The target is an OmpA family protein from Alphaproteobacteria.

Target sequence: MVNNAVNNARNCGVASVQIDGHTDTSGSATYNQGLSERRARAVRDEMVRLGVPTGSISLNAFGQTQLAVQTRDGVREPLNRRAEVRMDLR

Starting nanobody (VHH), numbered sequentially along the chain: QVQLVESGGALVQPGGSLRLSCAASGFTYDFSISRWYRQAPGKEREWVATIDSAGDTTAYEDSVKGRFTISRDDARNTVYLQMNSLKPEDTAVYYCAKGFRLGDIIIEFRSWGQGTQVTVSS

Structure prediction before any mutation:
Amino acid sequence: MVNNAVNNARNCGVASVQIDGHTDTSGSATYNQGLSERRARAVRDEMVRLGVPTGSISLNAFGQTQLAVQTRDGVREPLNRRAEVRMDLR
Amino acid sequence: QVQLVESGGALVQPGGSLRLSCAASGFTYDFSISRWYRQAPGKEREWVATIDSAGDTTAYEDSVKGRFTISRDDARNTVYLQMNSLKPEDTAVYYCAKGFRLGDIIIEFRSWGQGTQVTVSS
């Protein structure tokens, strides 16, 4: 499916790609910051392999600070463990 | 050609209401996530609301909670933002986004073209 998203982006004139890494609140904030960065970099590397120019991609790593599902600290939540790939249409 | 087209913005008085629409065309898959963003002059684009059909879940930025409602009409492939009790602070260009979840990856397509202008002033 990442293949299909990249192909649509190339066919549709995507101006830029923003990749945001996120975690849940389990683990330390410092550890989760690093994990979110590694998560975002893994997605970027795959998109570059599929032909997306590196210069069109920006990365952000938010650790546990931007939850998809609000939880208290210390909660494992698979929906928060994610990378968001934002493709800006022209 | 894939497109996201926003509409419904207008000039309204404080306390008024508007409903924004976002239509998607040219996509070959169903979206499970829709979001609204807005951008006021001189500010960064900010998230406003999300609807996730997989969990029938809605979420809102704190300043719009209780005043804005995100909803969707799957038959028309359209997402709406009902905005009530509008304030001057809601003045912005509103943009929609649609996406889907692939495991722990969320793919989102954002319309950063024209958007739809909402102006709230006396």
């Amino acid at each position: 499916m990442v293949n299909n998203a990249v192909n649509n982006a190339r066919n549709c004139g995507v101006a830029s790609v923003q990749i945001d890494g996120h975690t849940d609140t389990s683990g330390s904030a410092t550890y989760n910051q690093g994990l979110s960065e590694r998560r975002a970099r893994a997605v970027r590397d795959e998109m570059v392999r599929l032909g997306v120019p590196t210069g069109s991609i920006s990365l952000n790593a938010f650790g546990q600070t931007q939850l998809a599902v609000q939880t208290r600290d210390g909660v494992r939540e698979p929906l928060n463990r994610r990378a968001e790939v934002r493709m800006d249409l022209r | 050609q894939v497109q996201l087209v926003e509409s419904g913005g207008a000039l309204v008085q404080p306390g008024g209401s508007l409903r924004l629409s976002c239509a998607a065309s040219g996509f070959t898959y169903d979206f499970s996530i829709s979001r609204w963003y807005r951008q006021a002059p001189g500010k960064e684009r900010e998230w406003v609301a999300t609807i996730d059909s997989a969990g029938d879940t809605t979420a809102y930025e704190d300043s719009v909670k209780g005043r804005f409602t995100i909803s969707r009409d799957d038959a028309r492939n359209t997402v709406y933002l009902q905005m009530n009790s509008l304030k001057p602070e809601d003045t912005a260009v509103y943009y929609c986004a649609k996406g889907f979840r692939l495991g722990d990856i969320i793919i989102e397509f954002r319309s950063w073209g024209q958007g739809t202008q909402v102006t709230v002033s006396s």

All structures and outcomes here are computed predictions, with no binding measurements behind them.

Trial 1 is p.Leu102Tyr in the binder's CDR3, where the leucine rests against target Met1. The modelled interaction is essentially unchanged, so the starting design remains the incumbent. Tyrosine keeps that contact and hydrogen-bonds to the Met1 backbone, while binder Asp104 gains a salt bridge to target Arg39. These additions bring no evident benefit.

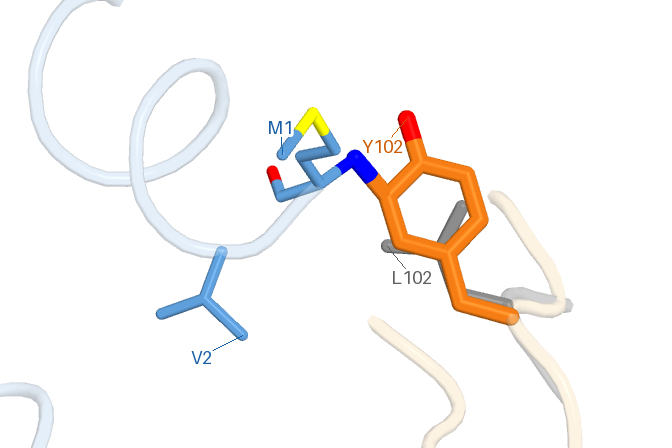
p.Leu102Tyr, with the old side chain gray, the new one orange, and target Met1 and Val2 blue. In every panel, a dashed line is a polar contact in that particular model; only those that persist from model to model count as bonds in the text.

Trial 2 combines p.Tyr29Phe/p.Arg35Ser/p.Arg101Lys. In CDR1, Tyr29 hydrogen-bonds to target Asn8, and Arg35 forms a salt bridge with target Glu84 near the like-charged target Arg86. Arg101 in CDR3 grazes target Leu79. The variant is expected to be a weaker binder. It cannot be placed reliably, so blaming the removed hydroxyl and charge is only a guess.

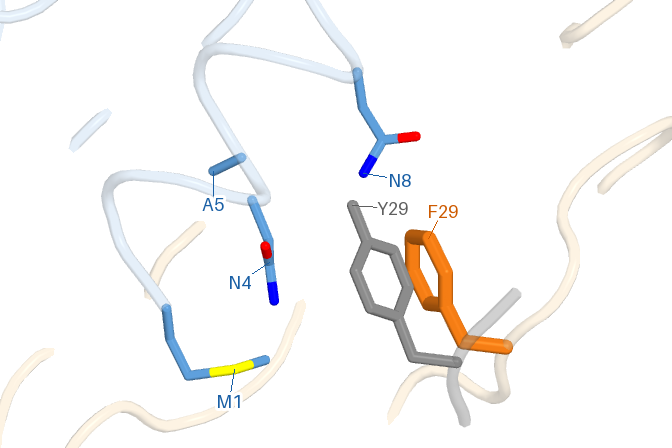
p.Tyr29Phe superimposed on the earlier pose, near target Met1, Asn4, Ala5 and Asn8.

Trial 3 makes p.Phe100Val/p.Arg101Leu/p.Glu108Leu in CDR3. Phe100 has no lasting contact, Arg101 brushes target Leu79, and Glu108 pairs its backbone with target Val85 and Met87 while forming a salt bridge to target Arg86. The calculation disfavors the set. Leu108 preserves the backbone bonds but loses the salt bridge, and binder Tyr37 also lets go of Arg86. Leaving that arginine without these partners may be the cost, though no edit is isolated.

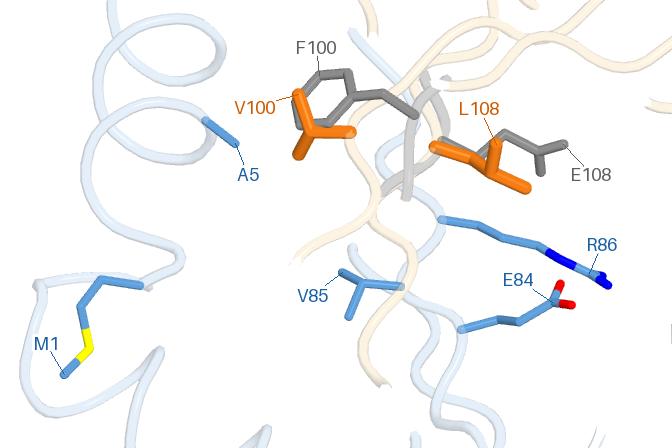
p.Glu108Leu and p.Phe100Val with target Met1, Ala5 and Glu84 to Arg86.

Trial 4, p.Thr57Val, changes a CDR2 residue that makes no regular contact with the target. Predicted binding stays level, and the edit is not kept. Valine finds no partner either, which probably explains why trading a hydroxyl for a methyl matters so little.

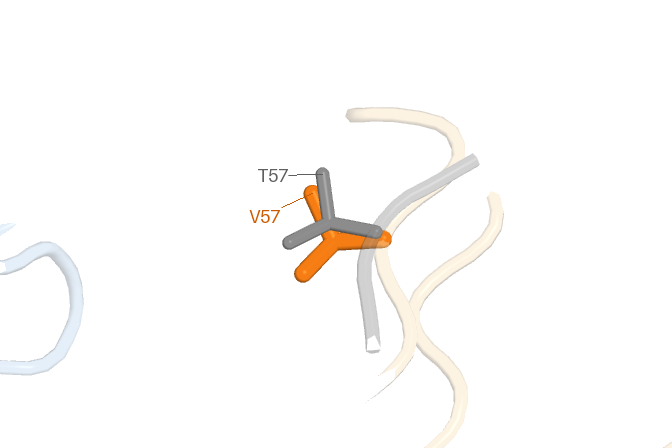
p.Thr57Val, with no target residue near enough to draw.

Trial 5 is p.Arg35Pro/p.Ile106Leu/p.Arg110Lys. Arg35 pairs with target Glu84, which CDR3's Ile106 also touches while bonding to the backbone of target Ala83 and Val85. Further along CDR3, Arg110 lies against target Arg86, forms a salt bridge with target Asp88 and bonds to the backbone of target Met87 and Leu89. The modelled interaction gets weaker. The binder docks differently, with Leu106 pairing to target Arg81 and Ala83, and Lys110 to target Val85 and Glu84. Pro35 has no stable contact, so Lys110 may be taking over its salt bridge at the price of a slipped strand register.

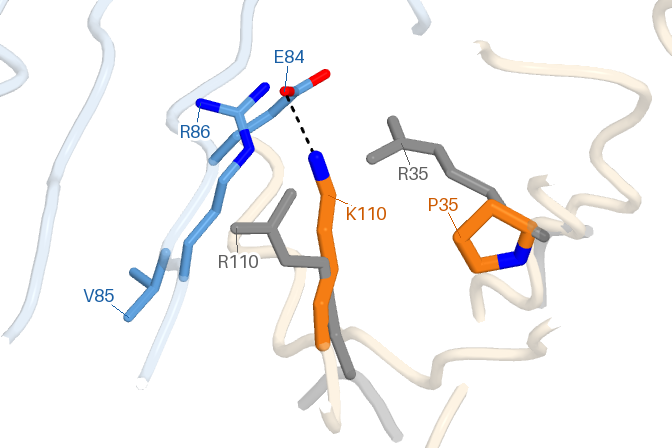
p.Arg110Lys and p.Arg35Pro by target Glu84 to Arg86, with the old binder superimposed on the new pose.

Trial 6 tries p.Leu102Tyr/p.Arg110Asn, replacing the leucine on target Met1 and the arginine beside target Arg86 and Asp88. This design is expected to be a stronger binder and becomes the incumbent. Tyr102 still touches Met1, Asn110 keeps the backbone bonds, and binder Ile107 now reaches target Met87. Since Tyr102 alone changes little, the gain points to Asn110, at least in this pairing. Less positive charge around target Arg86 plausibly outweighs the lost Asp88 salt bridge.

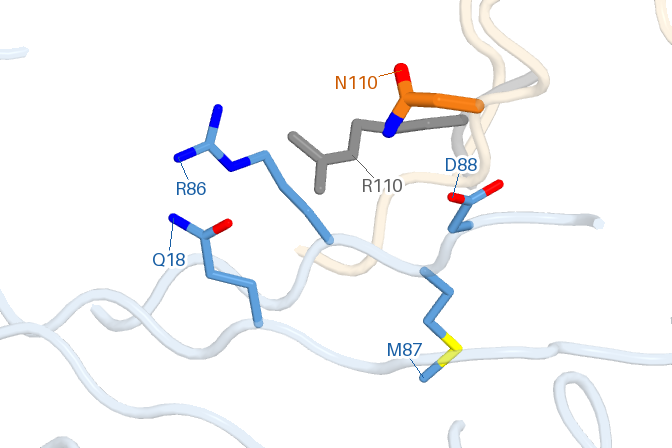
p.Arg110Asn with target Gln18, Arg86, Met87 and Asp88.

Trial 7 brings p.Gly103Phe/p.Asn110Phe to CDR3. Gly103 only skims target Met1, while Asn110 pairs with the backbone of target Met87 and Leu89. The modelled interaction gets much weaker. The binder shifts, Phe110 lands on target Glu84 without its backbone bonds, and Phe103 finds no steady partner. Binder Asp104 also loses its bond to target Ala83, suggesting that one or both rings disrupt the strand pairing.

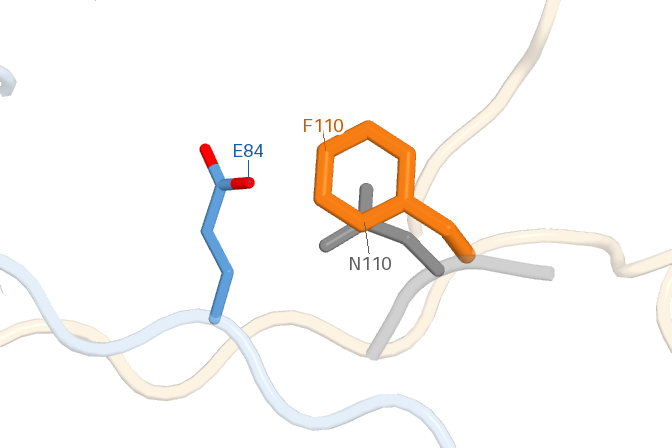
p.Asn110Phe by target Glu84, with the old binder superimposed on the new pose.

Trial 8 is p.Glu108Met/p.Phe109Trp. Glu108 bonds to the backbone of target Val85 and Met87, and its CDR3 neighbor Phe109 sits among target Asn8, Met87 and Leu89. The pair is disfavored by the calculation. Met108 retains the backbone bonds, while Trp109 exchanges target Asn8 for Ala5. The larger ring may fit less well, or the acid may be missed near target Arg86.

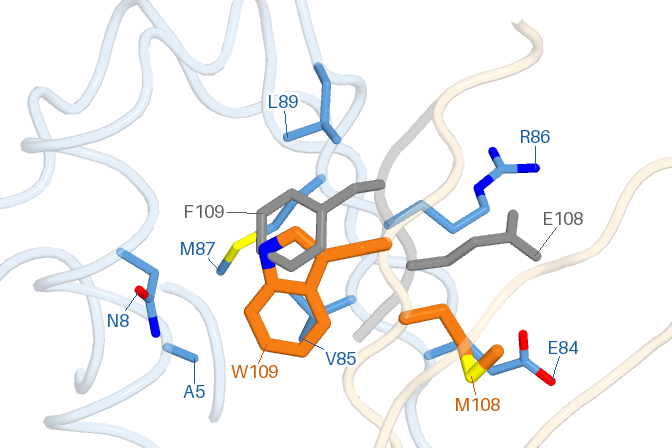
p.Phe109Trp and p.Glu108Met with target Ala5, Asn8, Glu84 to Met87, and Leu89.

Trial 9 makes the single edit p.Ile106Pro, where isoleucine leans on target Glu84 and pairs with the backbone of target Ala83 and Val85. A far weaker binder is expected, and no dependable binding mode emerges. Proline lacks an amide hydrogen and restricts the backbone, so it probably breaks the pairing mid-strand.

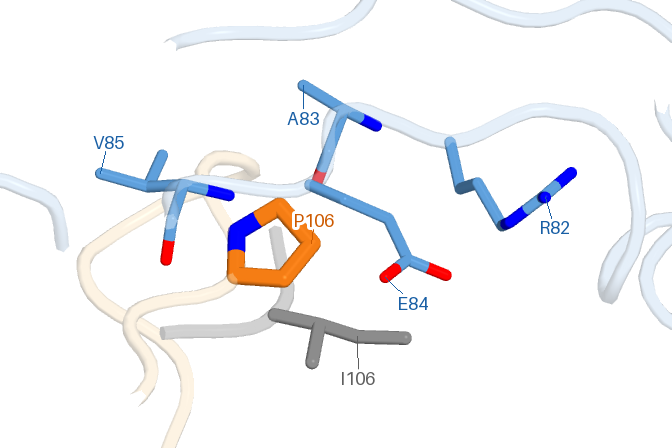
p.Ile106Pro superimposed on the earlier pose, beside target Arg82 to Val85.

Trial 10, p.Tyr102Lys/p.Glu108Lys, replaces the tyrosine on target Met1 and the glutamate paired with target Val85 and Met87. The calculation strongly disfavors it. The placement is too uncertain to read contacts from, but charge reversal beside target Arg86 is a reasonable suspect, and Lys102 may contribute.

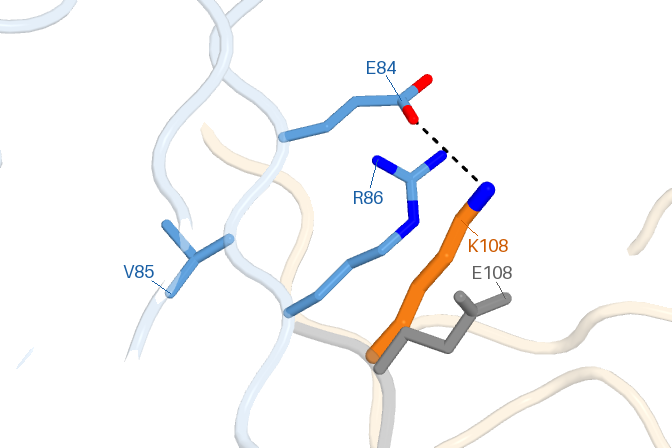
p.Glu108Lys with target Glu84, Val85 and Arg86.

Trial 11 is p.Glu108Leu/p.Phe109Glu, changing that same strand-paired glutamate and the ring that contacts target Asn8, Met87 and Leu89. The modelled interaction becomes far weaker, with no trustworthy complex. The acid moves along by only one residue, but neighboring side chains on a strand point opposite ways. It would probably face the target's hydrophobic residues, leaving leucine beside target Arg86.

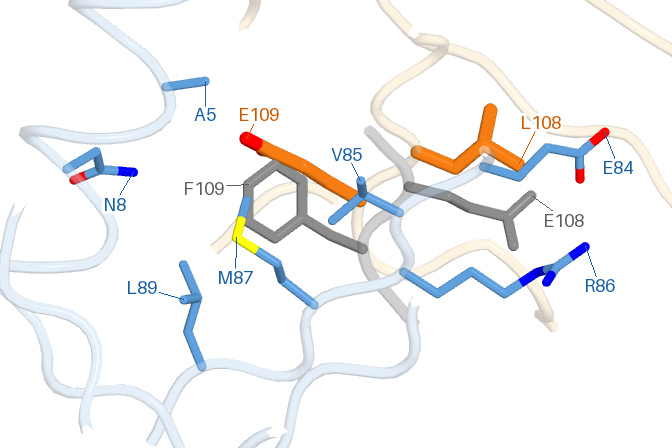
p.Glu108Leu and p.Phe109Glu with target Ala5, Asn8, Glu84 to Met87, and Leu89.

Trial 12 introduces p.Gly55Val in CDR2, where glycine has no persistent target contact. The calculation favors it, and it joins the incumbent. Val55 settles against target Leu79, so the likely benefit is a new hydrophobic contact outside the CDR3 strand.

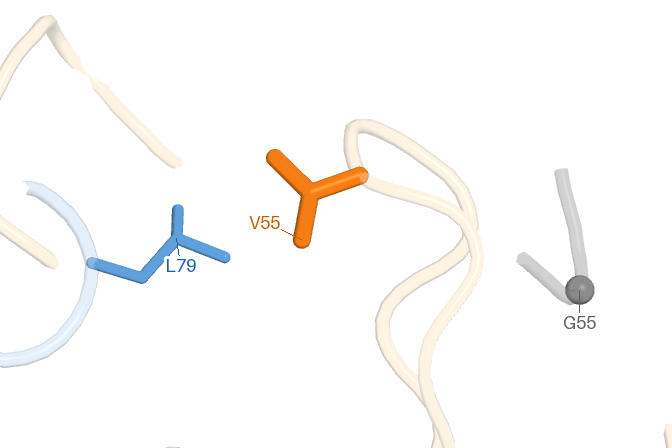
p.Gly55Val by target Leu79, with the old binder superimposed on the new pose.

Trial 13 tests p.Tyr102Leu/p.Ile105Leu in CDR3. Tyr102 now only brushes target Met1 and Asn4, and Ile105 rests on Val43 in a target helix. This variant is expected to be a weaker binder. Leu102 contacts target Met1, and Leu105 reaches target Val2 and Ala83 as well as Val43, so the contacts do not explain the drop. Perhaps beta-branched isoleucine suits the strand better, but the edits are not separated here.

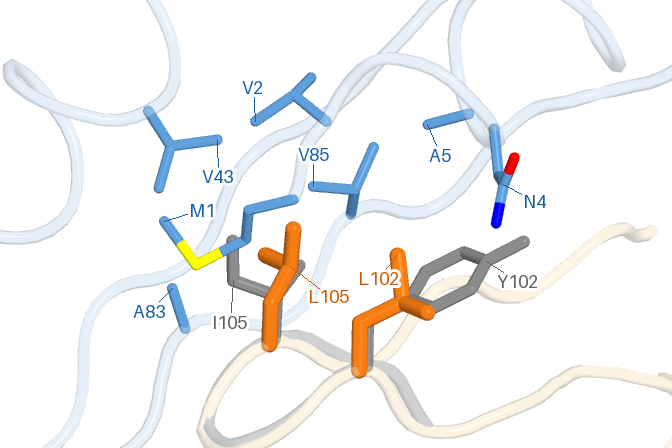
p.Ile105Leu and p.Tyr102Leu with target Met1, Val2, Asn4, Ala5, Val43, Ala83 and Val85.

Trial 14 is p.Asp56Gly, at a CDR2 position without a regular target partner. The calculation shows no real preference, and the incumbent stays. Gly56 is similarly unengaged. Elsewhere, binder Tyr29 gains a hydrogen bond to target Asn8 and binder Ile107 loses touch with target Met87, changes that may be minor or may cancel.

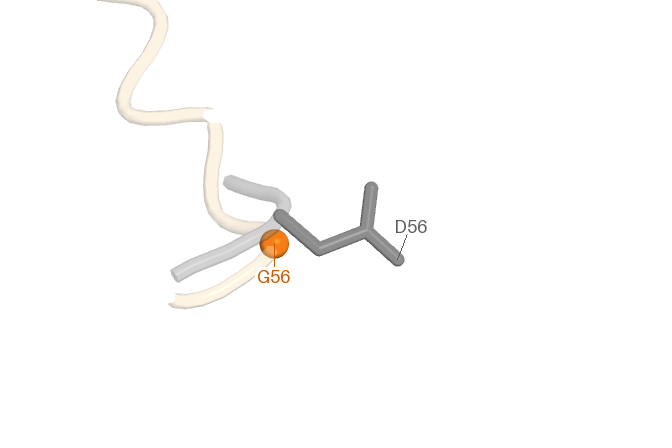
p.Asp56Gly, with no target residue close enough to show.

Trial 15 pairs p.Ala54Thr/p.Arg101Tyr. Ala54 in CDR2 has no sustained contact, and Arg101 lightly touches target Leu79. The modelled interaction gets weaker. Neither new residue engages more than the old one, and binder Tyr29 and Asn110 even gain hydrogen bonds to target Asn8 and Asp88, respectively. The contacts leave this result unexplained.

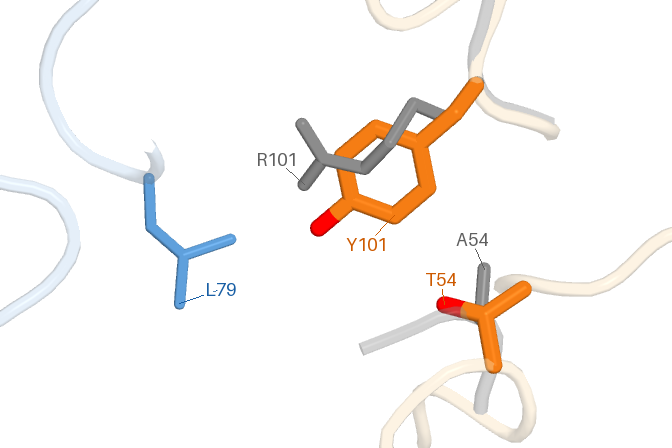
p.Arg101Tyr and p.Ala54Thr with target Leu79.

Trial 16 is p.Phe100Gly/p.Glu108Gly. Phe100 has no fixed partner on the target, whereas Glu108 makes its backbone bonds and lies against target Arg86. The variant is heavily disfavored by the calculation, and its position on the target is uncertain. The glycines may leave CDR3 too flexible, besides removing the acid next to Arg86.

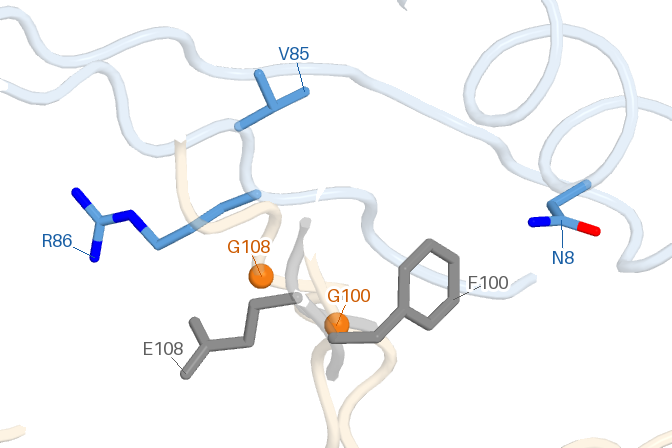
p.Glu108Gly and p.Phe100Gly superimposed on the earlier pose, with target Asn8, Val85 and Arg86.

Trial 17 combines p.Phe31Leu/p.Phe100Arg/p.Asn110Arg. Neither Phe31 in CDR1 nor Phe100 consistently touches the target, and Asn110 pairs with the backbone of target Met87 and Leu89. The result is expected to be a stronger binder and becomes the incumbent. Arg110 keeps the pairing and restores the salt bridge to target Asp88, along with the like-charge approach to target Arg86. Leu31 and Arg100 make no lasting contacts but could influence loop shape. No single edit can take the credit, and given trial 6, the preference at 110 may depend on its surroundings.

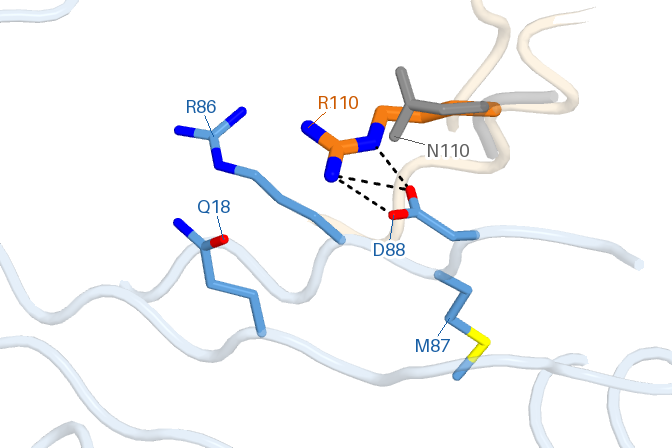
p.Asn110Arg with target Gln18, Arg86, Met87 and Asp88.

That design is the best overall and is expected to be a far stronger binder than the start, with a confidently predicted interface. Its net edits are p.Phe31Leu/p.Gly55Val/p.Phe100Arg/p.Leu102Tyr.

Final sequence: QVQLVESGGALVQPGGSLRLSCAASGFTYDLSISRWYRQAPGKEREWVATIDSAVDTTAYEDSVKGRFTISRDDARNTVYLQMNSLKPEDTAVYYCAKGRRYGDIIIEFRSWGQGTQVTVSS

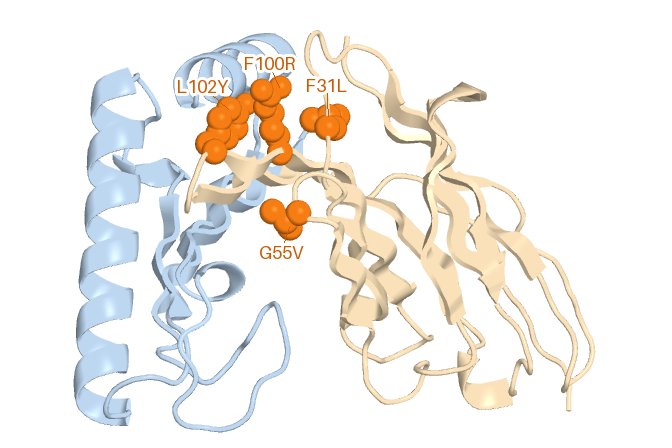
The whole final complex, with the target pale blue, the binder pale orange and side chains that differ from the start as orange spheres.

For this target, the predictions favor a CDR3 that lies alongside the target's Ala83 to Leu89 strand, held by backbone hydrogen bonds from binder positions 104, 106, 108 and 110. The side chains between them are hydrophobic: Ile105 on target Val43, Ile107 on target Ala5, Val85 and Met87, and Phe109 on target Ala5, Met87 and Leu89.

On the strand's charged face, the favored design pairs binder Arg35 with target Glu84 and binder Glu108 with target Arg86. Every variant replacing either fares worse, though always with other edits present. Binder position 110 can take arginine or asparagine, depending on context. At the margins, valine at binder 55 is favored against target Leu79, and tyrosine or leucine at binder 102 can cover target Met1.

The predictions argue against proline within the pairing strand. With less certainty about individual edits, they also discourage lysine or glycine at binder 108, an acid at 109, and bulky rings at 103 and 110 together.